# An antibody Fv against an archaeal RNA-processing protein

The target, an RNA-processing protein from Archaea: MERLHIEKDKIGVIIGKGGATKKLIEHELGVKIRVSSSGAITIEGETFGEYCALNVLQAISFGFSSEQALQLKNPDYNFETINIKNFANSKNRIAEVKGRLIGKQGKVKRVIQDLGDVDLCINENRIGIIGEAEDVKFARNAIHSLLKGAKHSSVFKALEHKEKYLREKPL

The starting Fv, with heavy (HC) and light (LC) chains each numbered sequentially: VH: QVQLVQSGAEVKKPGASVKVSCKASGYSLTFLIIHWVRQAPGQGLEWMGRIQYYRGSTKYAPRLQDRVTMTRDTSTSTVYMELSSLRSEDTAVYYCASNDPMLYYWGQGTTVTVSS VL: DVVMTQSPLSLPVTLGQPASISCKSSQSLEYSPGSNSLNWFQQRPGQSPRRLIYQVSYRAPGVPDRFSGSGSGTDFTLKISRVEAEDVGVYYCLQSYLQLGLFGQGTRLEIK

Predicted structure:
């Protein structure tokens, strides 16, 4: 049995319309999930299923969709967060660097997701990343560079070069 | 119950292409990574590549990357592996496999024979 | 140039006795603490392979508890506490590196 506590305003997204999200997670991971009105959650099942459920629920609570979060049932996938406050000292600076990450109509975020093979979610002053472990590492480094002021073209080239390194490796 | 079902055996001539299918029966591929692995007669397992079903993203073994293509069809819950410019050394049993811990991990295998 | 090396390549074992199979990588493949995707597979004669162990030490569903995995860094071990007749086959390790799969050569387990 595993336990998790979430904020009360996240209970609705964990359960989903008609309990659909909770039922999907229970089915895919082979667990039983109980959610209290206080945000206390208990998870009961096989040990690995309980572990995956913790990660999935944390990602949904962060703001990812259930489909994005359920990728974490794969042992090769990671979920990481970046705190924007580590790179900006004021509300104006935070808003500015978030704008650089999202871009007009979300274009920059989409390009990072496509080139990095990751899903991104921005929640207040934090950035969540879901993907395979190495992809998350490269995407984290790319996002750090953007937060430090690097040009978008330079960051996009760096993400593209990961593919080049893999292709040039002798085997 | 739940299994990965592959297409049937194929006999091909050198220079041809082969496309092997892998379909989940009684299970959704939506959240899975599907790997392709082959085994030549009397030999060990050789990893060919993998596809993320959700995003369609692929990675291929460098020795095969110029000849292999992996795709998925979201409407039929099926993944495909296509190998072009076949050679006699491509004669093998080809397997698909899932990394889901709660699923049967390997298809039954598809024998591909390349002979003139 | 990363390789996975299994030893022994041939493992004759008496029924009821323990068996141990080693899998070593030529360099560490961990990207961060706890980020190791090592798998063990069993292939019985004439059958498709099946996964025994994932993420170093987790048993796949339906795998008997006589199978166990351990290790870290470059060194990994599959143990069978008491070999049974149905354990005959070839055992492979698989680990990811730069999102590429790396199989060991296989270890053939036979009953003496």
């Amino acid at each position: 049995m595993e336990r998790l506590h979430i904020e009360k305003d996240k209970i609705g997204v964990i359960i989903g319309k008609g309990g659909a999200t909770k039922k999907l997670i229970e089915h895919e991971l082979g667990v039983k999930i109980r959610v209290s009105s206080s945000g206390a959650i208990t998870i009961e099942g096989e040990t690995f299923g309980e572990y995956c459920a913790l990660n999935v629920l944390q990602a949904i609570s962060f703001g990812f969709s259930s489909e994005q979060a359920l990728q974490l049932k794969n042992p090769d996938y990671n979920f990481e967060t970046i705190n924007i406050k580590n790179f900006a000292n004021s509300k104006n600076r935070i808003a500015e660097v978030k704008g650089r990450l999202i871009g007009k109509q979300g274009k920059v975020k989409r390009v990072i997701q496509d080139l990095g093979d990751v899903d991104l979610c921005i929640n207040e002053n934090r950035i969540g990343i879901i993907g395979e472990a190495e992809d998350v590492k490269f995407a984290r480094n790319a996002i750090h560079s953007l937060l430090k002021g690097a040009k978008h073209s330079s960051v996009f080239k760096a993400l593209e070069h990961k593919e080049k390194y893999l292709r040039e490796k002798p085997l | 119950q739940v299994q990965l079902v592959q297409s049937g055996a194929e006999v091909k001539k050198p220079g041809a292409s082969v496309k092997v299918s892998c379909k989940a029966s009684g299970y959704s591929l939506t959240f899975l990574i599907i790997h392709w692995v082959r085994q030549a007669p009397g030999q060990g397992l050789e990893w060919m590549g993998r596809i993320q079903y959700y995003r369609g993203s692929t990675k291929y073994a460098p020795r095969l990357q110029d000849r292999v293509t992996m795709t998925r069809d979201t409407s039929t819950s099926t993944v495909y592996m296509e190998l072009s410019s076949l050679r006699s050394e491509d004669t093998a049993v080809y397997y698909c496999a899932s990394n889901d811990p709660m699923l049967y991990y390997w298809g039954q295998g598809t024998t591909v024979t390349v002979s003139s | 140039d990363v390789v996975m090396t299994q030893s022994p390549l041939s493992l004759p074992v008496t029924l009821g006795q323990p068996a141990s199979i080693s899998c070593k990588s030529s360099q560490s493949l961990e990207y961060s603490p706890g980020s190791n995707s090592l798998n063990w597979f069993q292939q019985r004669p004439g059958q498709s392979p099946r996964r025994l162990i994932y993420q170093v030490s987790y048993r796949a569903p339906g795998v008997p508890d006589r199978f166990s995995g351990s290790g870290s860094g470059t060194d990994f071990t599959l143990k069978i506490s008491r070999v049974e007749a149905e354990d005959v086959g070839v055992y492979y390790c698989l680990q990811s590196y730069l999102q590429l799969g790396l199989f060991g050569q296989g270890t053939r387990l036979e009953i003496k």

All structures and outcomes here are computed predictions of interface quality, untested by experiment.

## The CDR loops around target Phe48 and Glu132

The first variant, HC Met102Thr/LC Tyr58Trp, ranked level with the starting design. HC Met102 had only grazed target Leu29, whereas the threonine lay against target Phe48. The LC tryptophan reached target Thr47 from a position that had made no steady contact. These new contacts brought no net gain, and neither mutation was kept.

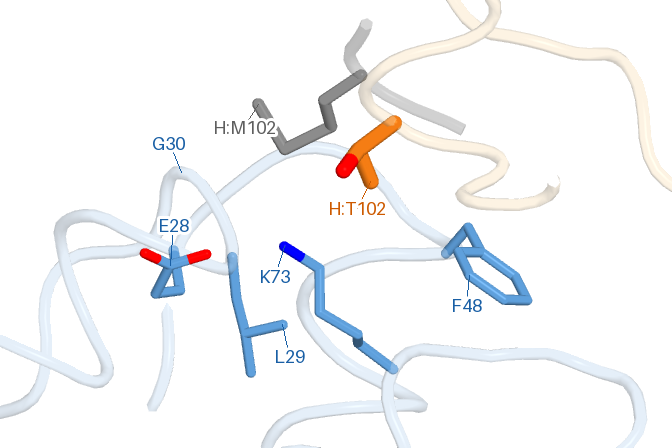
HC Met102Thr near target Leu29 and Phe48, with the old side chain gray, the new one orange and target residues blue. Here and below, any dashes link polar atoms that lie close in one sampled model; the text goes by what most predictions agree on, which may be fewer bonds.

HC Ile33Pro/HC Arg55Ser ranked far lower than the start. HC Ile33 had rested against target Tyr77 and Glu132, while HC Arg55 had formed salt bridges with target Asp114 and Asp119 and a hydrogen bond to the Gln113 backbone. The variant could not be placed reliably on the target. Lost charge pairing, a loop distorted by proline, or both could have been responsible.

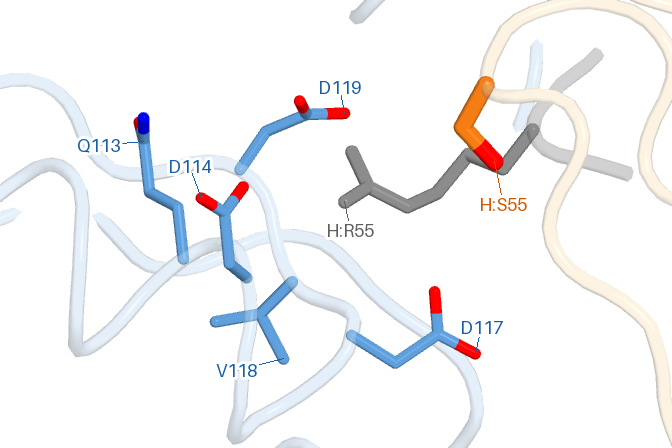
HC Arg55Ser with target Gln113, Asp114, Asp117 and Asp119.

With LC Gln55Met/LC Gln99Asn the predicted effect was neutral, so the start remained the running best. The methionine traded a hydrogen bond to the target Pro75 backbone for nonpolar contact with Phe48, while staying against Pro75. The shorter amide at LC 99 still bonded to target Asp135 but no longer to Glu132.

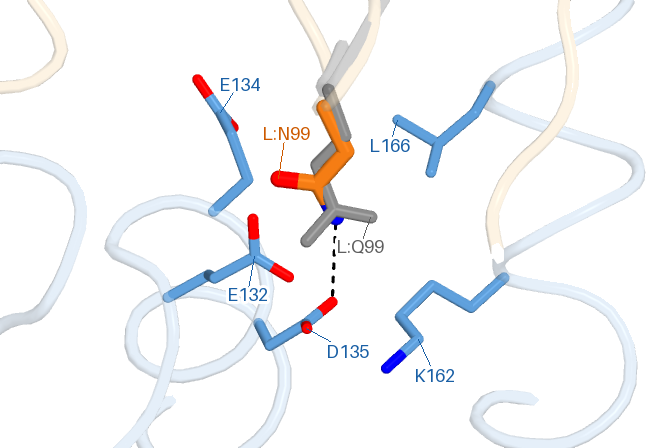
LC Gln99Asn with target Glu132, Glu134 and Asp135.

For HC Arg50Tyr/LC Tyr31Glu the predicted effect was negative. Tyrosine touched and hydrogen-bonded to target Glu132 but could not reproduce the arginine's salt bridge. LC 31, previously without steady contact, now put a carboxylate beside target Glu134, and HC Lys59 lost its salt bridge to target Glu163. Both mutations made the binder less positive, probably a poor match for this acidic surface.

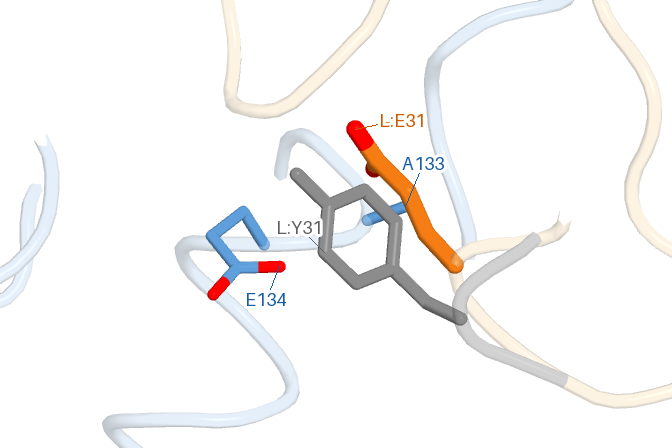
LC Tyr31Glu beside target Ala133 and Glu134.

## CDR-H2 and CDR-H3 at target Tyr77 and Phe48

HC Gln52Asn/HC Pro101Met ranked higher and became the running best. Asparagine kept the hydrogen bond to target Tyr77 and gave up the one to Glu132. Methionine, like proline, lay against target Phe48, where its longer, flexible side chain may have fitted the ring better. HC Arg55 also gained contact with target Val118, including a backbone hydrogen bond, and the LC Tyr31 backbone bonded to target Lys137. Neither mutation could be credited alone.

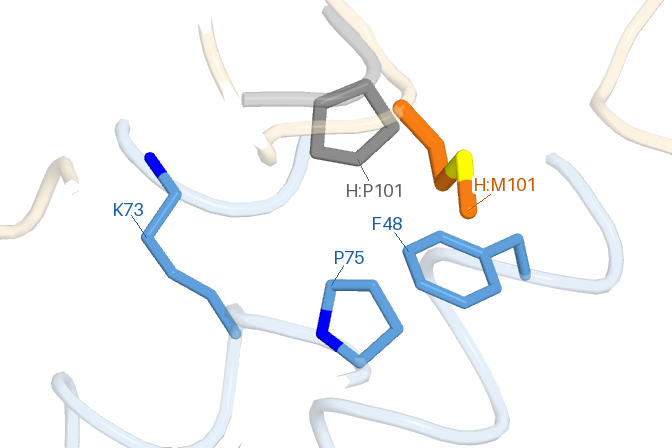
HC Pro101Met with target Phe48, Lys73 and Pro75.

Made on that new background, HC Asn52Thr/LC Gly101Pro left the ranking about where it was and was not adopted. Threonine only brushed target Tyr77, and LC 101 had no steady contact as either residue. The binder shifted, with HC Ile33 moving from target Glu132 to Asn74 and HC Lys59 gaining salt bridges to Glu132 and Asp135. These may have offset the lost Tyr77 hydrogen bond.

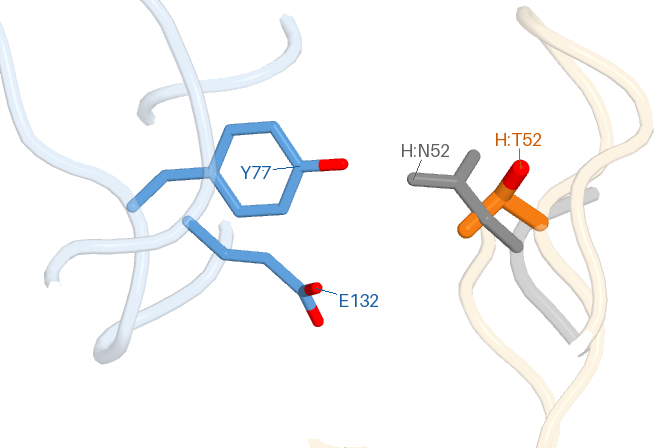
HC Asn52Thr with target Tyr77 and Glu132.

HC Met101Asn/LC Leu98Met ranked below the running best. Asparagine still met target Phe48, and the LC methionine preserved both the leucine's contact with target Leu166 and its backbone hydrogen bond to Glu134. A polar amide may be a poorer partner for a phenyl ring, although the neighbouring LC Gln99 also lost its backbone bond to target Glu134.

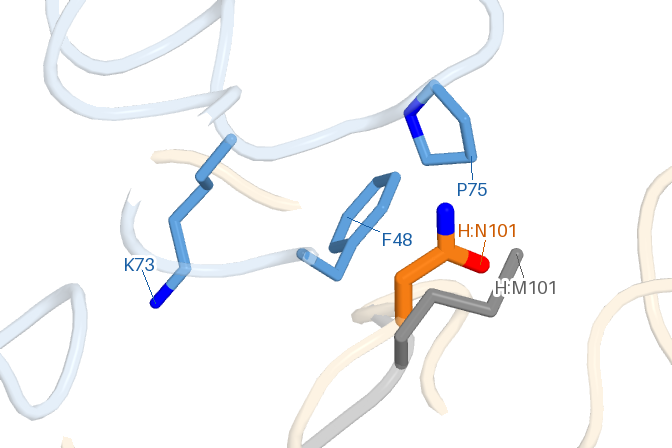
HC Met101Asn with target Phe48, Lys73 and Pro75.

## The target's helices and the Asp117–Asp119 patch

The predicted effect of HC Phe31Ile/LC Pro61Trp was negative. HC Phe31 had spanned target Glu28, Glu67, Leu70 and Lys73, with its backbone bonded to Asn74, but isoleucine made no steady contact. LC 61 stayed off the target before and after. Despite gains elsewhere, including a salt bridge from HC Arg50 to target Asp117, losing the ring's broad footprint seemed the likeliest cost.

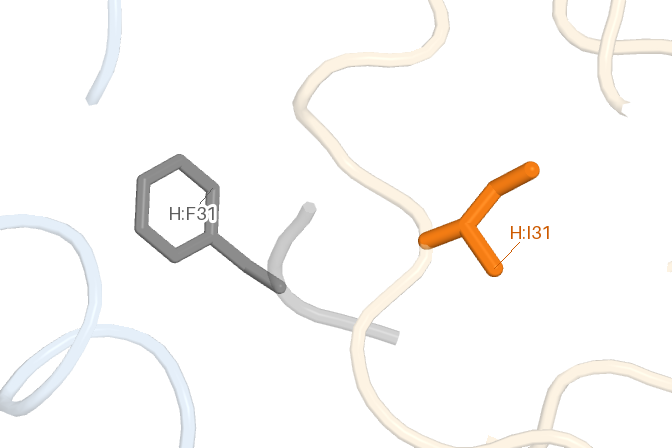
HC Phe31Ile, with the old binder laid onto the new pose and no target residue close enough to draw.

LC Leu98Asn/LC Leu100Arg also ranked lower. Asparagine retained the backbone bond to target Glu134 and the contact with Leu166, while arginine formed a new salt bridge to target Glu163. LC Gln55 lost its bond to the target Pro75 backbone. The contacts did not clearly explain the drop, though target Leu166 may prefer a nonpolar neighbour.

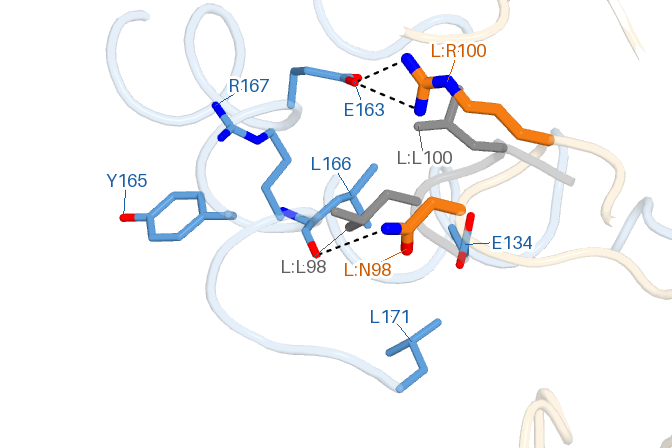
LC Leu98Asn/LC Leu100Arg with target Glu134, Glu163, Leu166 and Arg167.

HC Arg55Tyr/LC Pro61Leu had a negative predicted effect. In the running best, HC Arg55 lay along target Asp117 and Val118, paired with Asp117 and Asp119, and bonded to the Val118 backbone. Tyrosine offered only a hydrogen bond to Asp119, and LC hydrogen bonds to target Lys137 and Pro75 also disappeared. Since LC 61 again made no steady contact, the missing positive charge was the more plausible cause.

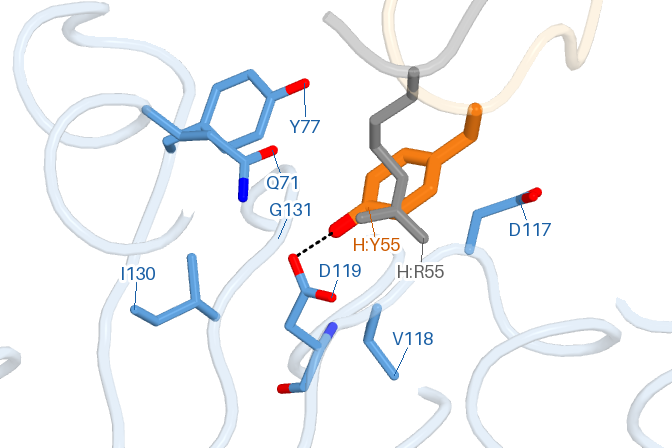
HC Arg55Tyr with target Asp117, Val118 and Asp119.

HC Phe31Arg/HC Ile33Leu ranked far lower. Arginine formed salt bridges with target Glu28 and Glu67 and still touched Leu70, while leucine kept the isoleucine's contacts with target Tyr77 and Glu132. Across the interface, LC Leu98 and Gln99 lost their backbone bonds to target Glu134. Charge pairing apparently could not substitute for the aromatic ring, though the leucine may have contributed.

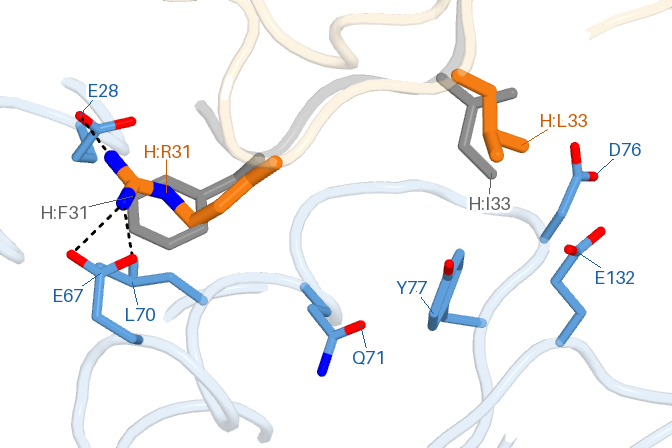
HC Phe31Arg/HC Ile33Leu with target Glu28, Glu67, Leu70, Tyr77 and Glu132.

## CDR-L1, CDR-H1 and the adjoining loops

HC Leu103His/LC Tyr31Leu ranked higher and took over as the running best. Histidine made only glancing contact with target Glu46, where leucine had made no steady contact. LC Leu31 kept the tyrosine's contact with target Ala133 and its backbone bond to Lys137, and also lay against Glu134.

The binder settled differently: HC Ser28 bonded to target Glu28, and HC Leu32 and Ile33 met Asn74. In exchange, HC Phe31 left target Lys73, HC Ile33 left Glu132 and HC Arg55 lost its Val118 bond. The gain may have come from this reseating, which could not be assigned to either mutation.

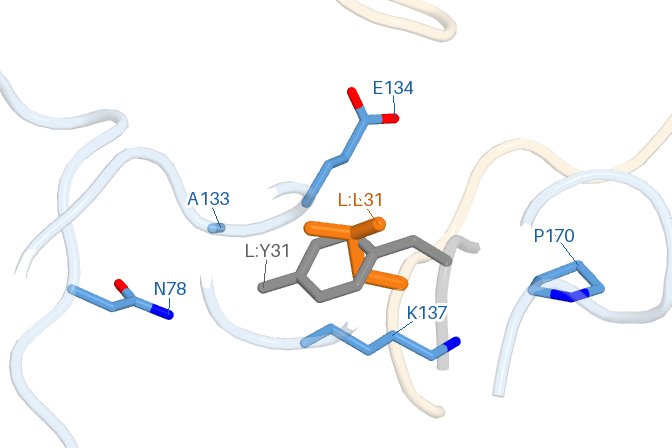
LC Tyr31Leu with target Ala133, Glu134 and Lys137.

Against this design, LC Ser35Phe/LC Leu100Lys ranked much lower. Neither position had touched the target steadily. Phenylalanine now reached target Tyr51, and lysine just skimmed target Arg167. The binder shifted, losing the contacts of HC Ser28 with target Glu28 and HC Leu32 with Asn74. Added bulk or an ill-placed charge may have disturbed the fit.

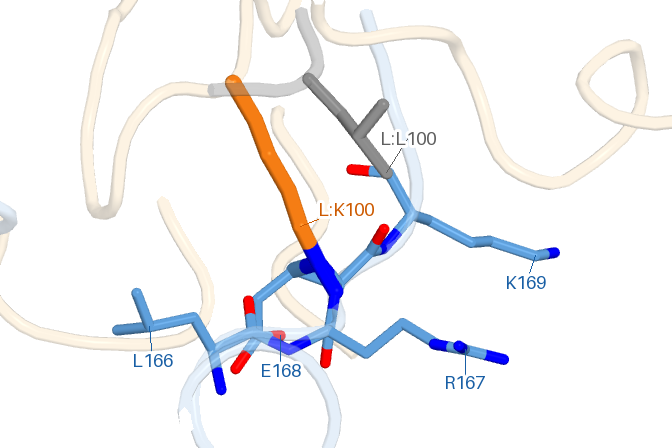
LC Leu100Lys near target Leu166 and Arg167.

The predicted effect of HC Phe31Thr/LC Leu100Lys was strongly negative. Threonine touched target Leu70, Gln71 and Lys73 but not Glu28 or Glu67, which the ring had covered. Lysine paired with target Glu163 yet sat near the like charge of Arg167, which may have cancelled the benefit. HC Leu32 and Ile33 also came away from target Asn74.

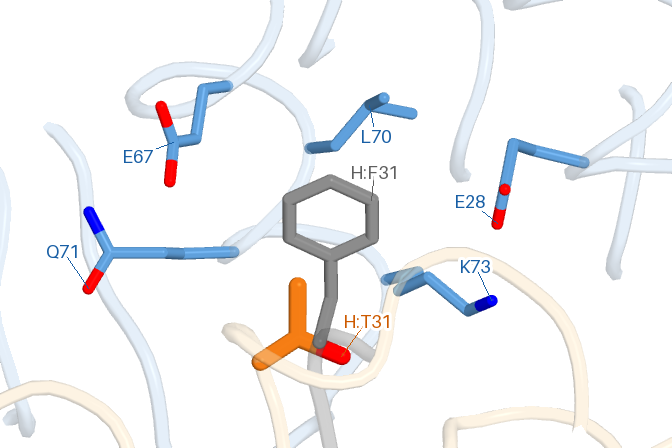
HC Phe31Thr with target Glu28, Glu67, Leu70, Gln71 and Lys73.

HC Phe31Ser/LC Pro33Met ranked lower. Of the ring's target partners, serine retained only Leu70, and LC 33 had no steady contact before or after. The binder moved, and HC Leu32 and Ile33 again left target Asn74, suggesting that the phenylalanine helped seat the whole loop.

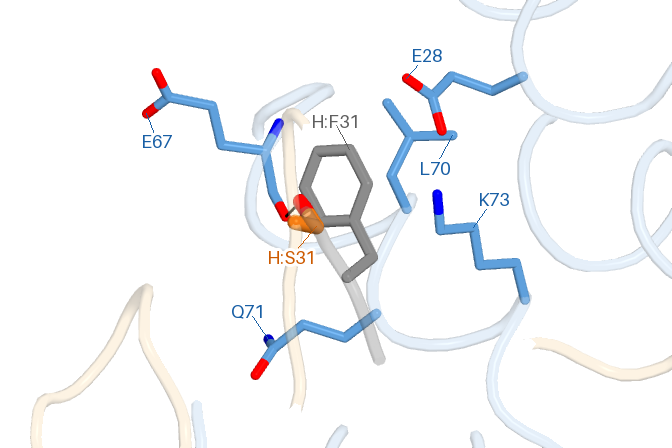
HC Phe31Ser with target Glu28, Glu67, Leu70, Gln71 and Lys73.

HC Phe31Thr/LC Ser35Phe ranked far below the running best. Threonine again met target Leu70, Gln71 and Lys73, this time with a backbone bond to Asn74, while the LC phenylalanine found no steady partner. The binder shifted, and HC Leu32 and Ile33 lost their hold on target Asn74. Every pairing among HC Phe31Thr, LC Ser35Phe and LC Leu100Lys had fared badly, so no single one accounted for all those losses.

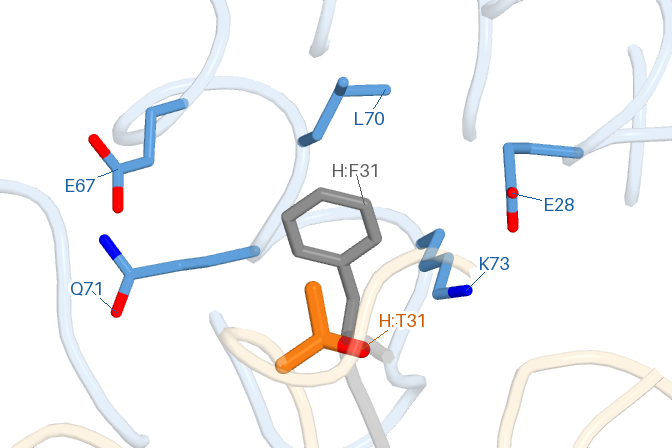
HC Phe31Thr among target Glu28, Glu67, Leu70, Gln71 and Lys73.

## The interface as a whole

The best design overall carried HC Gln52Asn/HC Pro101Met/HC Leu103His/LC Tyr31Leu and ranked far higher than the start, with a confidently predicted interface.

Its sequence: VH: QVQLVQSGAEVKKPGASVKVSCKASGYSLTFLIIHWVRQAPGQGLEWMGRINYYRGSTKYAPRLQDRVTMTRDTSTSTVYMELSSLRSEDTAVYYCASNDMMHYYWGQGTTVTVSS VL: DVVMTQSPLSLPVTLGQPASISCKSSQSLELSPGSNSLNWFQQRPGQSPRRLIYQVSYRAPGVPDRFSGSGSGTDFTLKISRVEAEDVGVYYCLQSYLQLGLFGQGTRLEIK

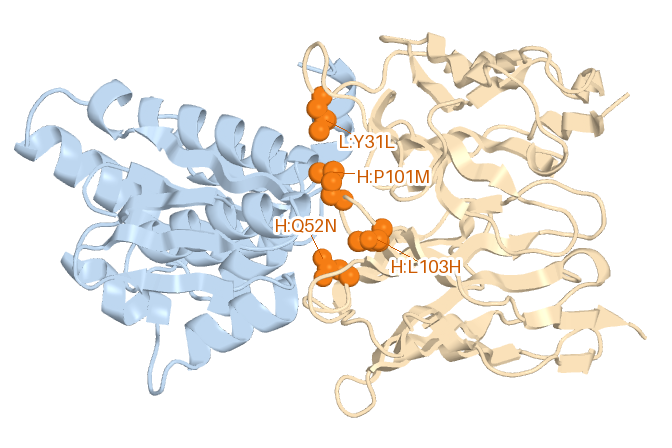
The final complex, with the target pale blue, the binder pale orange and side chains that differ from the start as orange spheres.

Mutations always came in pairs, so preferences at single positions remain inferences. The predictions favored phenylalanine at HC 31, spread over target Glu28, Glu67, Leu70 and Gln71; every variant replacing it ranked lower. They also favored positive CDR-H2 side chains facing target carboxylates: HC Arg50 at Glu132, HC Arg55 at Asp117 and Asp119, and HC Lys59 at Glu163.

Nonpolar side chains suited the other main contacts, with HC Met101 at target Phe48 and Pro75, LC Leu31 at Ala133 and Glu134, and LC Leu98 at Leu166. HC Asn52 and LC Gln99 supplied hydrogen bonds to target Tyr77 and Asp135, although both positions tolerated another small polar residue.

The predictions argued against an acidic residue beside target Glu134, a positive charge at LC 100 near target Arg167, bulk at LC 35 and proline at HC 33. They favored preserving the aromatic contact and the existing charge pairs over adding new salt bridges.